# Recognizing ZapC: side-chain replacements in a minibinder

The site on the bacterial cell division protein ZapC poses a problem of mixed chemistry. Its helices, strands and loops place aromatic and aliphatic side chains among charges and hydrogen-bonding groups, so a partner must cover nonpolar surface while satisfying the polar atoms it buries. The partner here is a 63-residue minibinder.

Target sequence: MKMAFRPTDSWRWYFDNEYDSLMLEISSEMLFRCNYASKILIPDVFDEFSFSVDDATAYYQFYNSCQSLVLTDSQKIELSINAIVAANFLKPQMPKSWYFSQQPMFFQPKVADVVSVNMQETGQKVCLLVVEAGENASLCIIAQPTFIAMNKTFYFSEAIKVMNDRLALVNSLAKTENSAVSENEQLALKAIS

Starting binder: QKEITAEEFLAALEKLLERLGDKDSFEAFILKAYIKEVKEIIKKGKKIYYYFNFIIKGLFKQQ

Co-folded model of the target and the binder:
């Protein structure tokens, strides 16, 4: 079934104090709660603002890239909306290149690229979605189930800034080899938040 | 932050989808995707807790 994406006058971003979260109002009956902690959001999120044509364009760009990922239908949508937020509303992030091995080949990332990094300690591949492409470093979000590495939890859609020389472009071969956490473990970790 | 059962959530999703006039809308697509996922959670015996980004307004009304 082909998804229809038609923003209406009621679609807007707003900050909800009870959820302590940036929200997207979809309809009188449906909201979207974004995953990012209020402390890492830019102050502009506390003002009223529209879900723009640019937001809708970005959604489809990210959603199309998500089709190559091993995710459920809901996870692809959730990742795509959180990607809009990560692209536009996060405070500046510092690169975390010490977690990841240098890649043998250089390329310039583009927004909505599906890329991978290798955890330096374990060699594990981690799938990422590029939300902002910089000259030397890019802001990415974790595009796979929540996993544990280096005694830390890395959450689905968590934002991480990575030096470009750590990134490898992922072709059509993004299969189970990149998964470190099962769907059941991801669901359990998501519920704990 | 109120908790509900997977069965209660499923019922709310199905009720909202039934009321929705446009079955090809974004909302309908989300509801269908969540219904599928929650049915799998129920089939697996509800040992999984997870956080859904989409929220149905008023679902947690008490009394």
């Amino acid at each position: 079934m082909k998804m229809a994406f038609r923003p209406t006058d009621s679609w807007r971003w707003y900050f909800d104090n009870e959820y302590d979260s940036l929200m997207l109002e979809i309809s009188s009956e449906m909201l979207f709660r974004c995953n990012y902690a209020s402390k890492i959001l830019i102050p502009d999120v506390f003002d009223e603002f529209s879900f723009s044509v640019d937001d809708a364009t970005a959604y489809y760009q990210f959603y199309n890239s998500c089709q190559s990922l091993v995710l459920t239908d809901s996870q692809k949508i959730e990742l795509s909306i959180n990607a809009i937020v990560a692209a536009n509303f996060l405070k500046p992030q510092m690169p975390k290149s010490w977690y990841f091995s240098q890649q043998p080949m250089f390329f310039q990332p583009k927004v909505a690229d599906v890329v991978s990094v290798n955890m330096q300690e374990t060699g594990q591949k981690v799938c990422l979605l590029v939300v902002e492409a910089g000259e030397n470093a890019s802001l990415c979000i974790i595009a796979q189930p929540t996993f544990i590495a280096m005694n830390k939890t890395f959450y689905f859609s968590e934002a991480i800034k990575v030096m470009n020389d750590r990134l490898a472009l992922v072709n059509s071969l993004a299969k189970t080899e990149n998964s470190a956490v099962s769907e059941n473990e991801q669901l359990a970790l998501k519920a704990i938040s | 932050q109120k908790e509900i059962t997977a069965e209660e959530f499923l019922a709310a999703l199905e009720k909202l989808l039934e009321r929705l006039g446009d079955k090809d809308s974004f909302e309908a697509f989300i509801l269908k995707a969540y219904i599928k996922e929650v049915k799998e959670i129920i089939k697996k015996g509800k040992k999984i807790y997870y956080y859904f980004n989409f929220i149905i307004k008023g679902l947690f009304k008490q009394q």

All structures and outcomes are computed estimates of the interface, with no experiment behind them. Each candidate is built on and compared with the current lead, initially the starting binder. Replacements always refer to the binder.

## Tyr50Ile + Asn53Asp

The predicted effect of this pair is negative. Strand position 50 has no steady contact either way. In the adjoining loop, Asn53 hydrogen-bonds to target Asn35 and the backbone of target Arg33. Aspartate keeps the backbone-to-backbone pairing but loses a second bond to the Arg33 backbone and brings negative charge near target Glu78, both plausible costs.

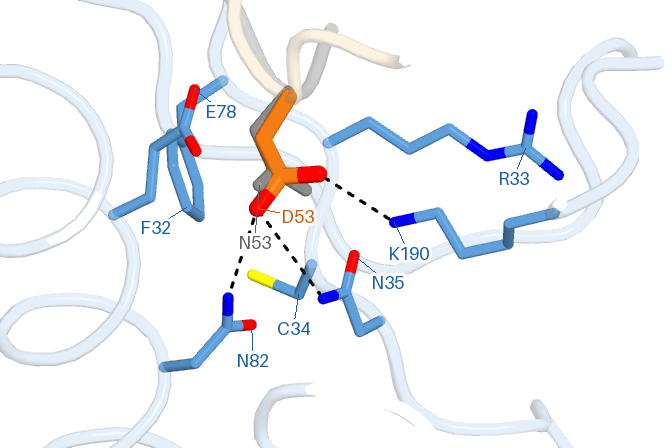
Asn53Asp near target Arg33, Asn35 and Glu78, with the old side chain gray, the new one orange and target residues blue. The close-ups each come from a single predicted structure, whose polar contacts are dashed; only those that persist from model to model count as bonds in the text.

## Lys23Tyr + Tyr34Arg + Tyr51Asp

This candidate scores far below the current lead, and no reliable binding geometry emerges. Loop residue Lys23 has no steady partner, whereas Tyr34, in the second helix, hydrogen-bonds to target Glu78, and strand residue Tyr51 to target Arg33. Losing both tyrosines may matter, but the new contacts cannot be assessed.

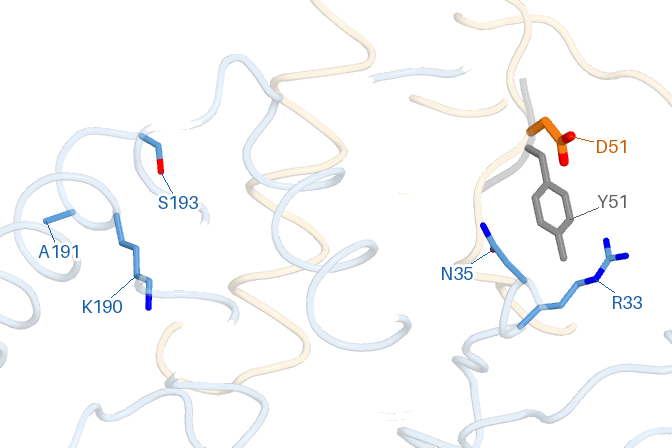
Tyr51Asp with target Arg33 and Asn35.

## Tyr34Asn + Ile55Phe

These replacements are predicted to be strongly deleterious, again leaving the binder's placement uncertain. Asparagine may be too short to reach target Glu78 as Tyr34 does. Phenylalanine may be too bulky where loop residue Ile55 rests against target Tyr19 and Arg33.

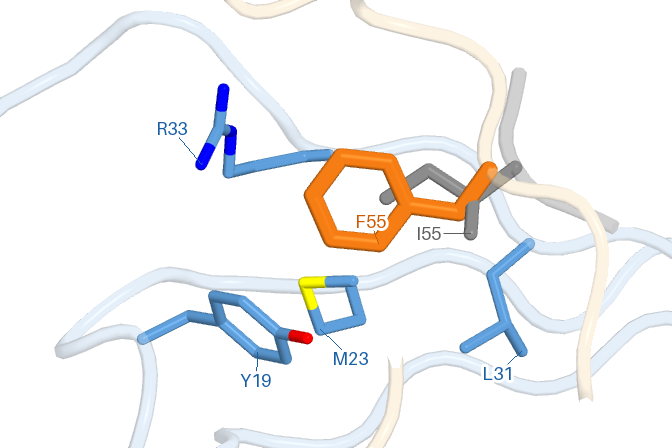
Ile55Phe with target Tyr19, Leu31 and Arg33.

## Ile55Leu + Lys57Pro

Here the predicted effect is positive, and the candidate becomes the current lead. Leu55 preserves isoleucine's contacts, including a backbone hydrogen bond with target Leu31. Pro57 still lies against target Glu29 and Leu31 but gives up lysine's hydrogen bonds and its salt bridge to target Glu25. The contacts do not explain the gain, though proline may stiffen the loop in a suitable shape.

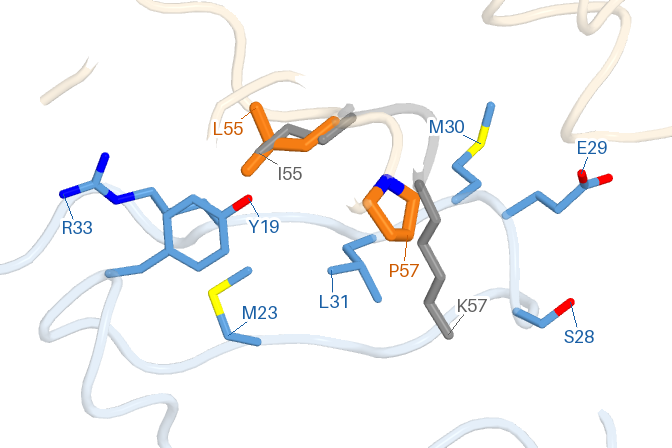
Ile55Leu + Lys57Pro with target Tyr19, Glu29, Leu31 and Arg33.

## Leu16Val + Tyr49Asp + Phe54Ser

The trio scores well below the current lead, and the binder shifts. Val16, in the first helix, still meets target Glu29, while strand position 49 loses contact with target Ser193. Loop residue Phe54 covers target Met30, Phe32, Ile77 and Ile81; small, polar serine retains only Phe32 of these. Uncovering this nonpolar patch is a likely cost.

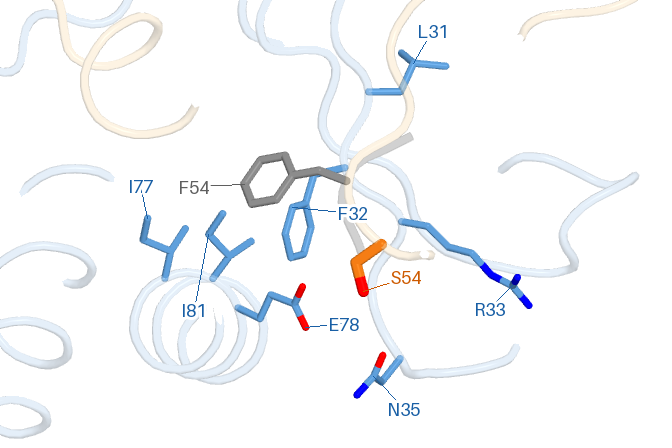
Phe54Ser with target Phe32, Ile77 and Ile81.

## Glu37Asn + Tyr50Phe

This combination is predicted to be deleterious. From the second helix, Glu37 hydrogen-bonds to target Thr72 and Ser74 and pairs with target Lys190. Shorter, uncharged asparagine only grazes the first two, which probably matters more than the loss of Tyr50's marginal contacts.

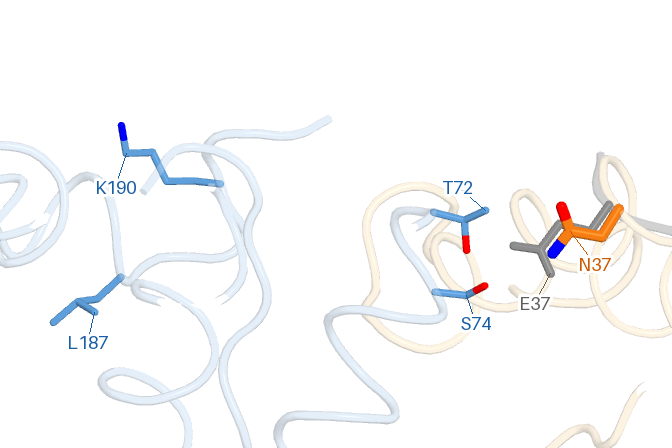
Glu37Asn with target Thr72, Ser74 and Lys190.

## Arg19Lys + Phe29His + Ile41Gln

The candidate scores above the current lead and takes its place. Lys19 maintains the first helix's salt bridge to target Glu29, and Gln41 drops a faint contact. In the second helix, Phe29 touches target Asp73 and Ile77, whereas His29 meets Met3, Tyr63 and Ile77; a more polar ring may suit this mixed surface. The binder also moves, and its Lys36 gains a salt bridge to target Asp73. No single replacement can be credited.

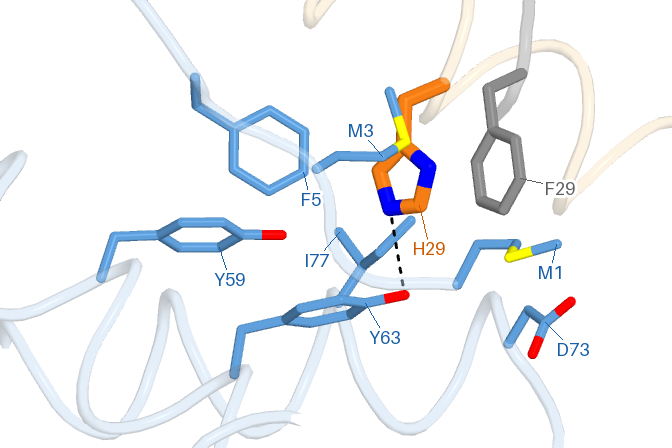
Phe29His with target Met3, Tyr63, Asp73 and Ile77.

## Tyr34Phe + Asn53Pro

The predicted effect is strongly negative. Without a hydroxyl, Phe34 cannot hydrogen-bond to target Glu78. Pro53 retains the backbone pairing with target Arg33 but lacks the amide that supplies further bonds to that backbone and to target Asn35. The binder's Lys36 salt bridge also disappears.

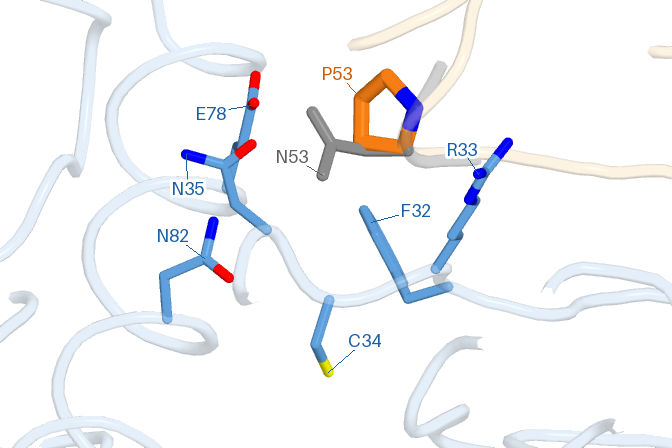
Asn53Pro with target Arg33, Asn35 and Glu78.

## Phe26Leu + Phe54Leu + Leu55Val

Together these score below the current lead. Phe26, in the second helix, nestles among target Phe5, Trp11, Ile26 and Tyr59, and leucine no longer reaches Ile26. Leu54 still touches target Met30, while Val55 trades target Tyr19 for packing against Leu31. Smaller side chains may fill these surfaces less completely.

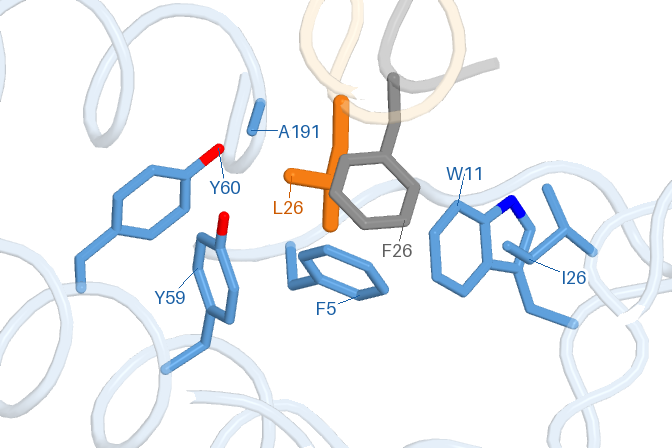
Phe26Leu with target Phe5, Trp11, Ile26 and Tyr59.

## Tyr34Phe + Asn53Pro + Leu55Val

This set is predicted to be deleterious. The side-chain hydrogen bonds from positions 34 and 53 vanish again, while Val55 contacts target Tyr19 and Leu31. The penalty is milder than without valine, perhaps because of gains elsewhere, including a bond from binder Glu37 to target Thr72.

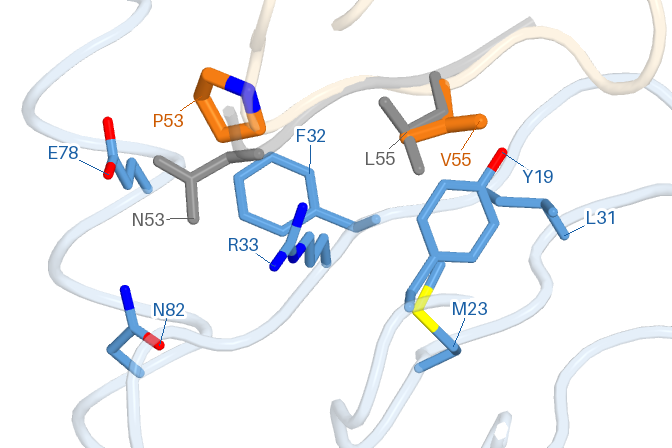
Asn53Pro + Leu55Val with target Tyr19, Leu31 and Arg33.

## Phe26Asn + Leu31Phe + Lys36Gln

The predicted effect of these second-helix replacements is negative, and the binder changes position. Asn26 bonds to the backbone of target Arg6 but keeps only Phe5 of its four nonpolar partners. Phe31, like leucine, touches target Met30, and neutral Gln36 forfeits the salt bridge to target Asp73. The new hydrogen bonds apparently do not repay these losses.

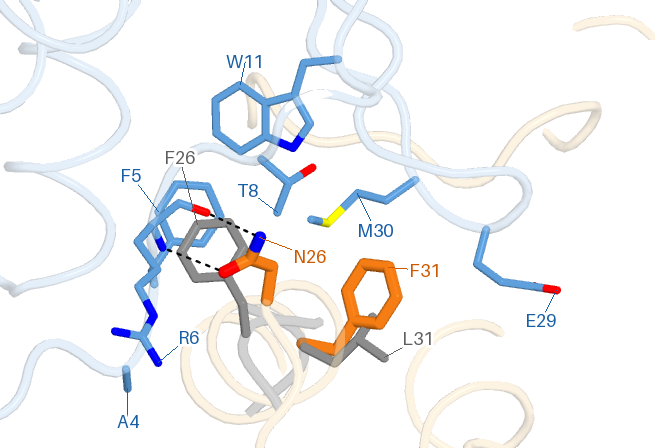
Phe26Asn + Leu31Phe near target Phe5, Arg6, Trp11 and Met30, with the old binder superimposed on the new pose.

## Asn53Pro + Leu55Val

This pair scores far below the current lead. Val55 keeps its backbone bond to target Leu31, but Pro53 again lacks asparagine's side-chain bonds, and binder Phe52 loses target Arg33 and Asn35. Retaining Tyr34 brings no rescue. The result is poorer than with Tyr34Phe included, a difference the contacts do not clearly explain.

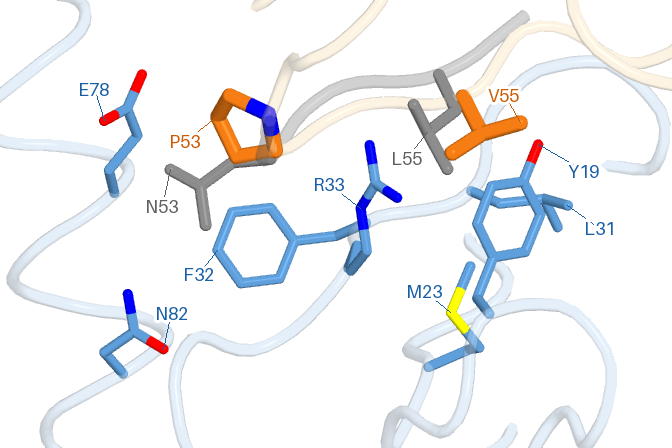
Asn53Pro + Leu55Val with target Leu31, Phe32 and Arg33.

## Glu27Gln + Asn53Val

These replacements are predicted to be deleterious. In the second helix, Gln27 lies against target Ile26 and Met30 just as glutamate does. Val53 preserves packing on target Phe32 and Glu78 but, like proline, offers no side-chain hydrogen bonds. This pattern suggests that the amide matters, although position 53 is never changed alone.

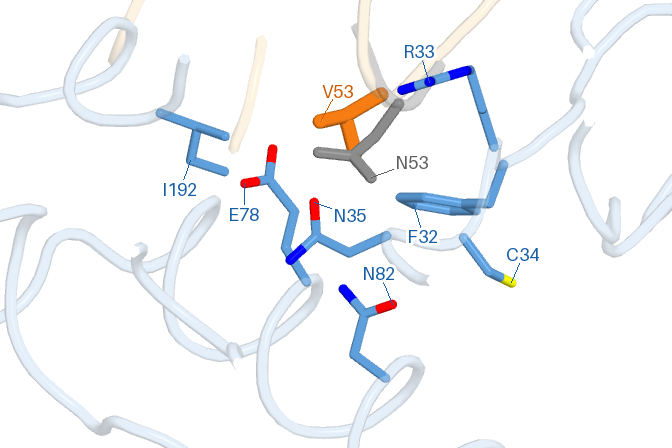
Asn53Val with target Phe32, Arg33, Asn35 and Glu78.

## Ile30Phe + Tyr34Lys

The predicted effect is markedly negative. Ile30, in the second helix, bridges target Met30 and Ile77; phenylalanine leaves Met30 for Glu78 as the binder shifts, suggesting a poor fit. Lys34 forms a salt bridge with target Glu78 but loses tyrosine's packing there and on Ser74. The added charge pair does not rescue this candidate.

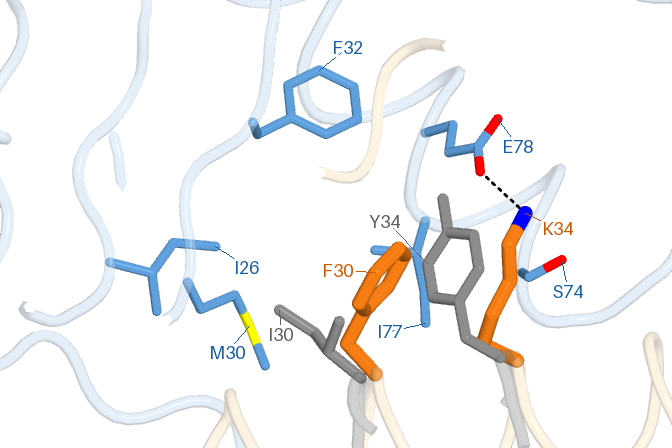
Ile30Phe + Tyr34Lys with target Met30, Ser74, Ile77 and Glu78.

## Phe26Leu + Tyr50Glu

The candidate scores below the current lead. Leu26 gains target Pro7 but once more misses target Ile26. Position 50 has no steady contact before or after, so suspicion falls on the lost Phe26 ring, although glutamate could disturb the binder's own strand.

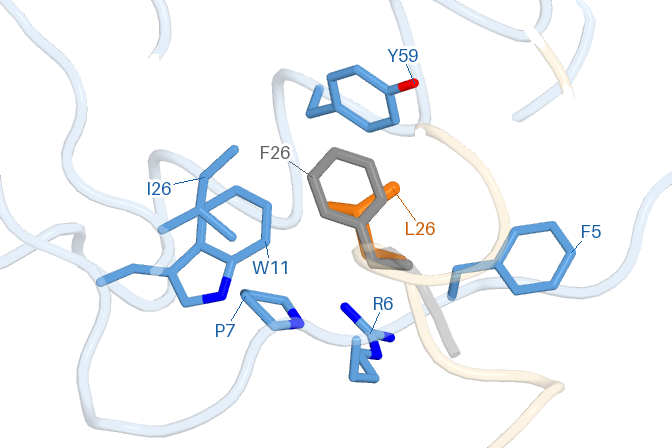
Phe26Leu with target Phe5, Pro7, Trp11, Ile26 and Tyr59.

## Phe52Glu + Pro57Val

Changing these loop residues is predicted to be highly deleterious. Phe52 lies across target Arg33 and Asn35; glutamate keeps only a backbone hydrogen bond, with no salt bridge to the arginine. Val57 leaves target Glu29 for Tyr19 and pairs with the Leu31 backbone. Both lost aromatic packing and a rearranged loop may contribute.

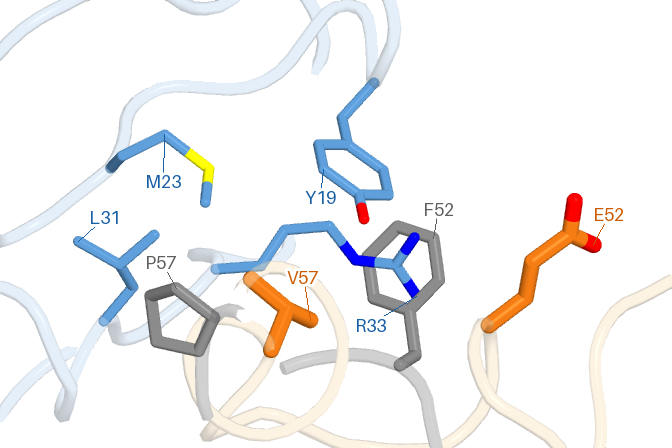
Phe52Glu + Pro57Val near target Tyr19, Leu31 and Arg33, with the old binder superimposed on the new pose.

## Leu16Lys + Glu37Lys + Leu55Met

This combination scores far below the current lead. Lys16 forms a salt bridge to target Glu29, but binder Lys19 loses its own. Reversing the charge at position 37 removes the bond to target Ser74, while Met55 adds contact with target Arg33. The binder shifts and its Phe26 leaves target Trp11 and Tyr59, probably outweighing the gains.

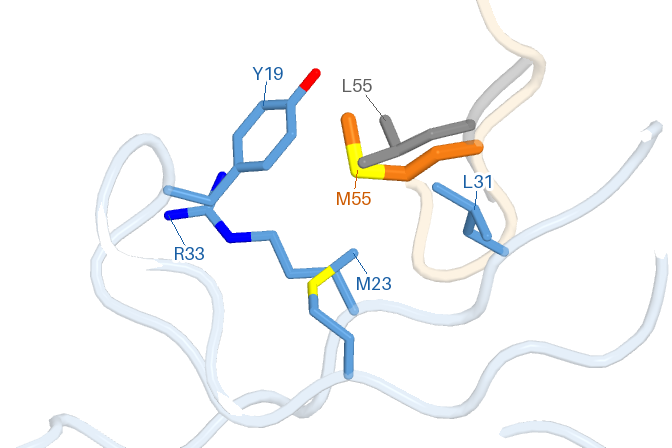
Leu55Met with target Tyr19, Leu31 and Arg33.

## Glu27Leu + Glu37Arg + Pro57Ser

The predicted effect is large and negative. Leu27 keeps glutamate's partners, and Arg37 retains the bond to target Ser74 while pairing with target Glu78. Ser57 gains a backbone bond to target Glu29 but loses target Leu31, and binder Ile30 loses target Met30. Reduced packing and a looser loop are possible causes, though the contacts leave the size of the drop unexplained.

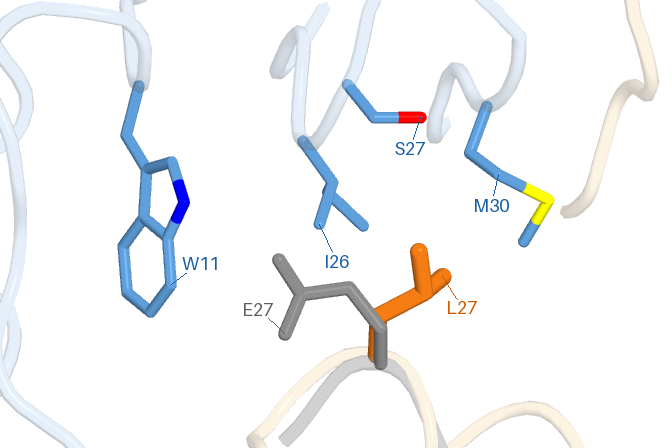
Glu27Leu with target Trp11, Ile26 and Met30.

## What ZapC asks of a binder

The best design carries Ile55Leu + Lys57Pro and Arg19Lys + Phe29His + Ile41Gln. It scores far above the starting binder, with a confidently predicted interface.

Final binder: QKEITAEEFLAALEKLLEKLGDKDSFEAHILKAYIKEVKEQIKKGKKIYYYFNFLIPGLFKQQ

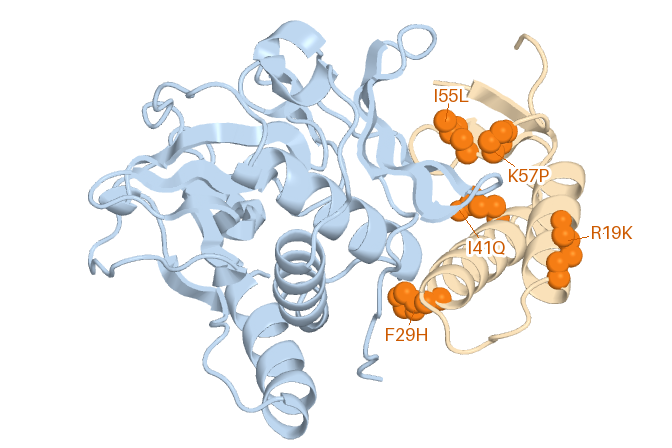
The final complex, with ZapC pale blue, the binder pale orange and side chains that differ from the start as orange spheres.

Because replacements come in groups, individual preferences are inferences. On the binder's second helix, the predictions favor aromatic Phe26 beside target Phe5, Trp11 and Tyr59, compact Ile30 between target Met30 and Ile77, and Tyr34 offering both ring and hydroxyl to target Glu78. Binder His29 fits beside target Tyr63, while binder Lys19, Lys36 and Glu37 supply polar links to target Glu29, Asp73 and Ser74, respectively.

In the binder's loop, they favor aromatic residues at 52 and 54, the Asn53 amide, and Leu55 together with Pro57, with backbone pairing to target Leu31 and Arg33. They disfavor shrinking the interface aromatics, replacing Asn53 with an acidic or nonpolar residue, putting positive charge at 37, and giving up packing for an extra salt bridge.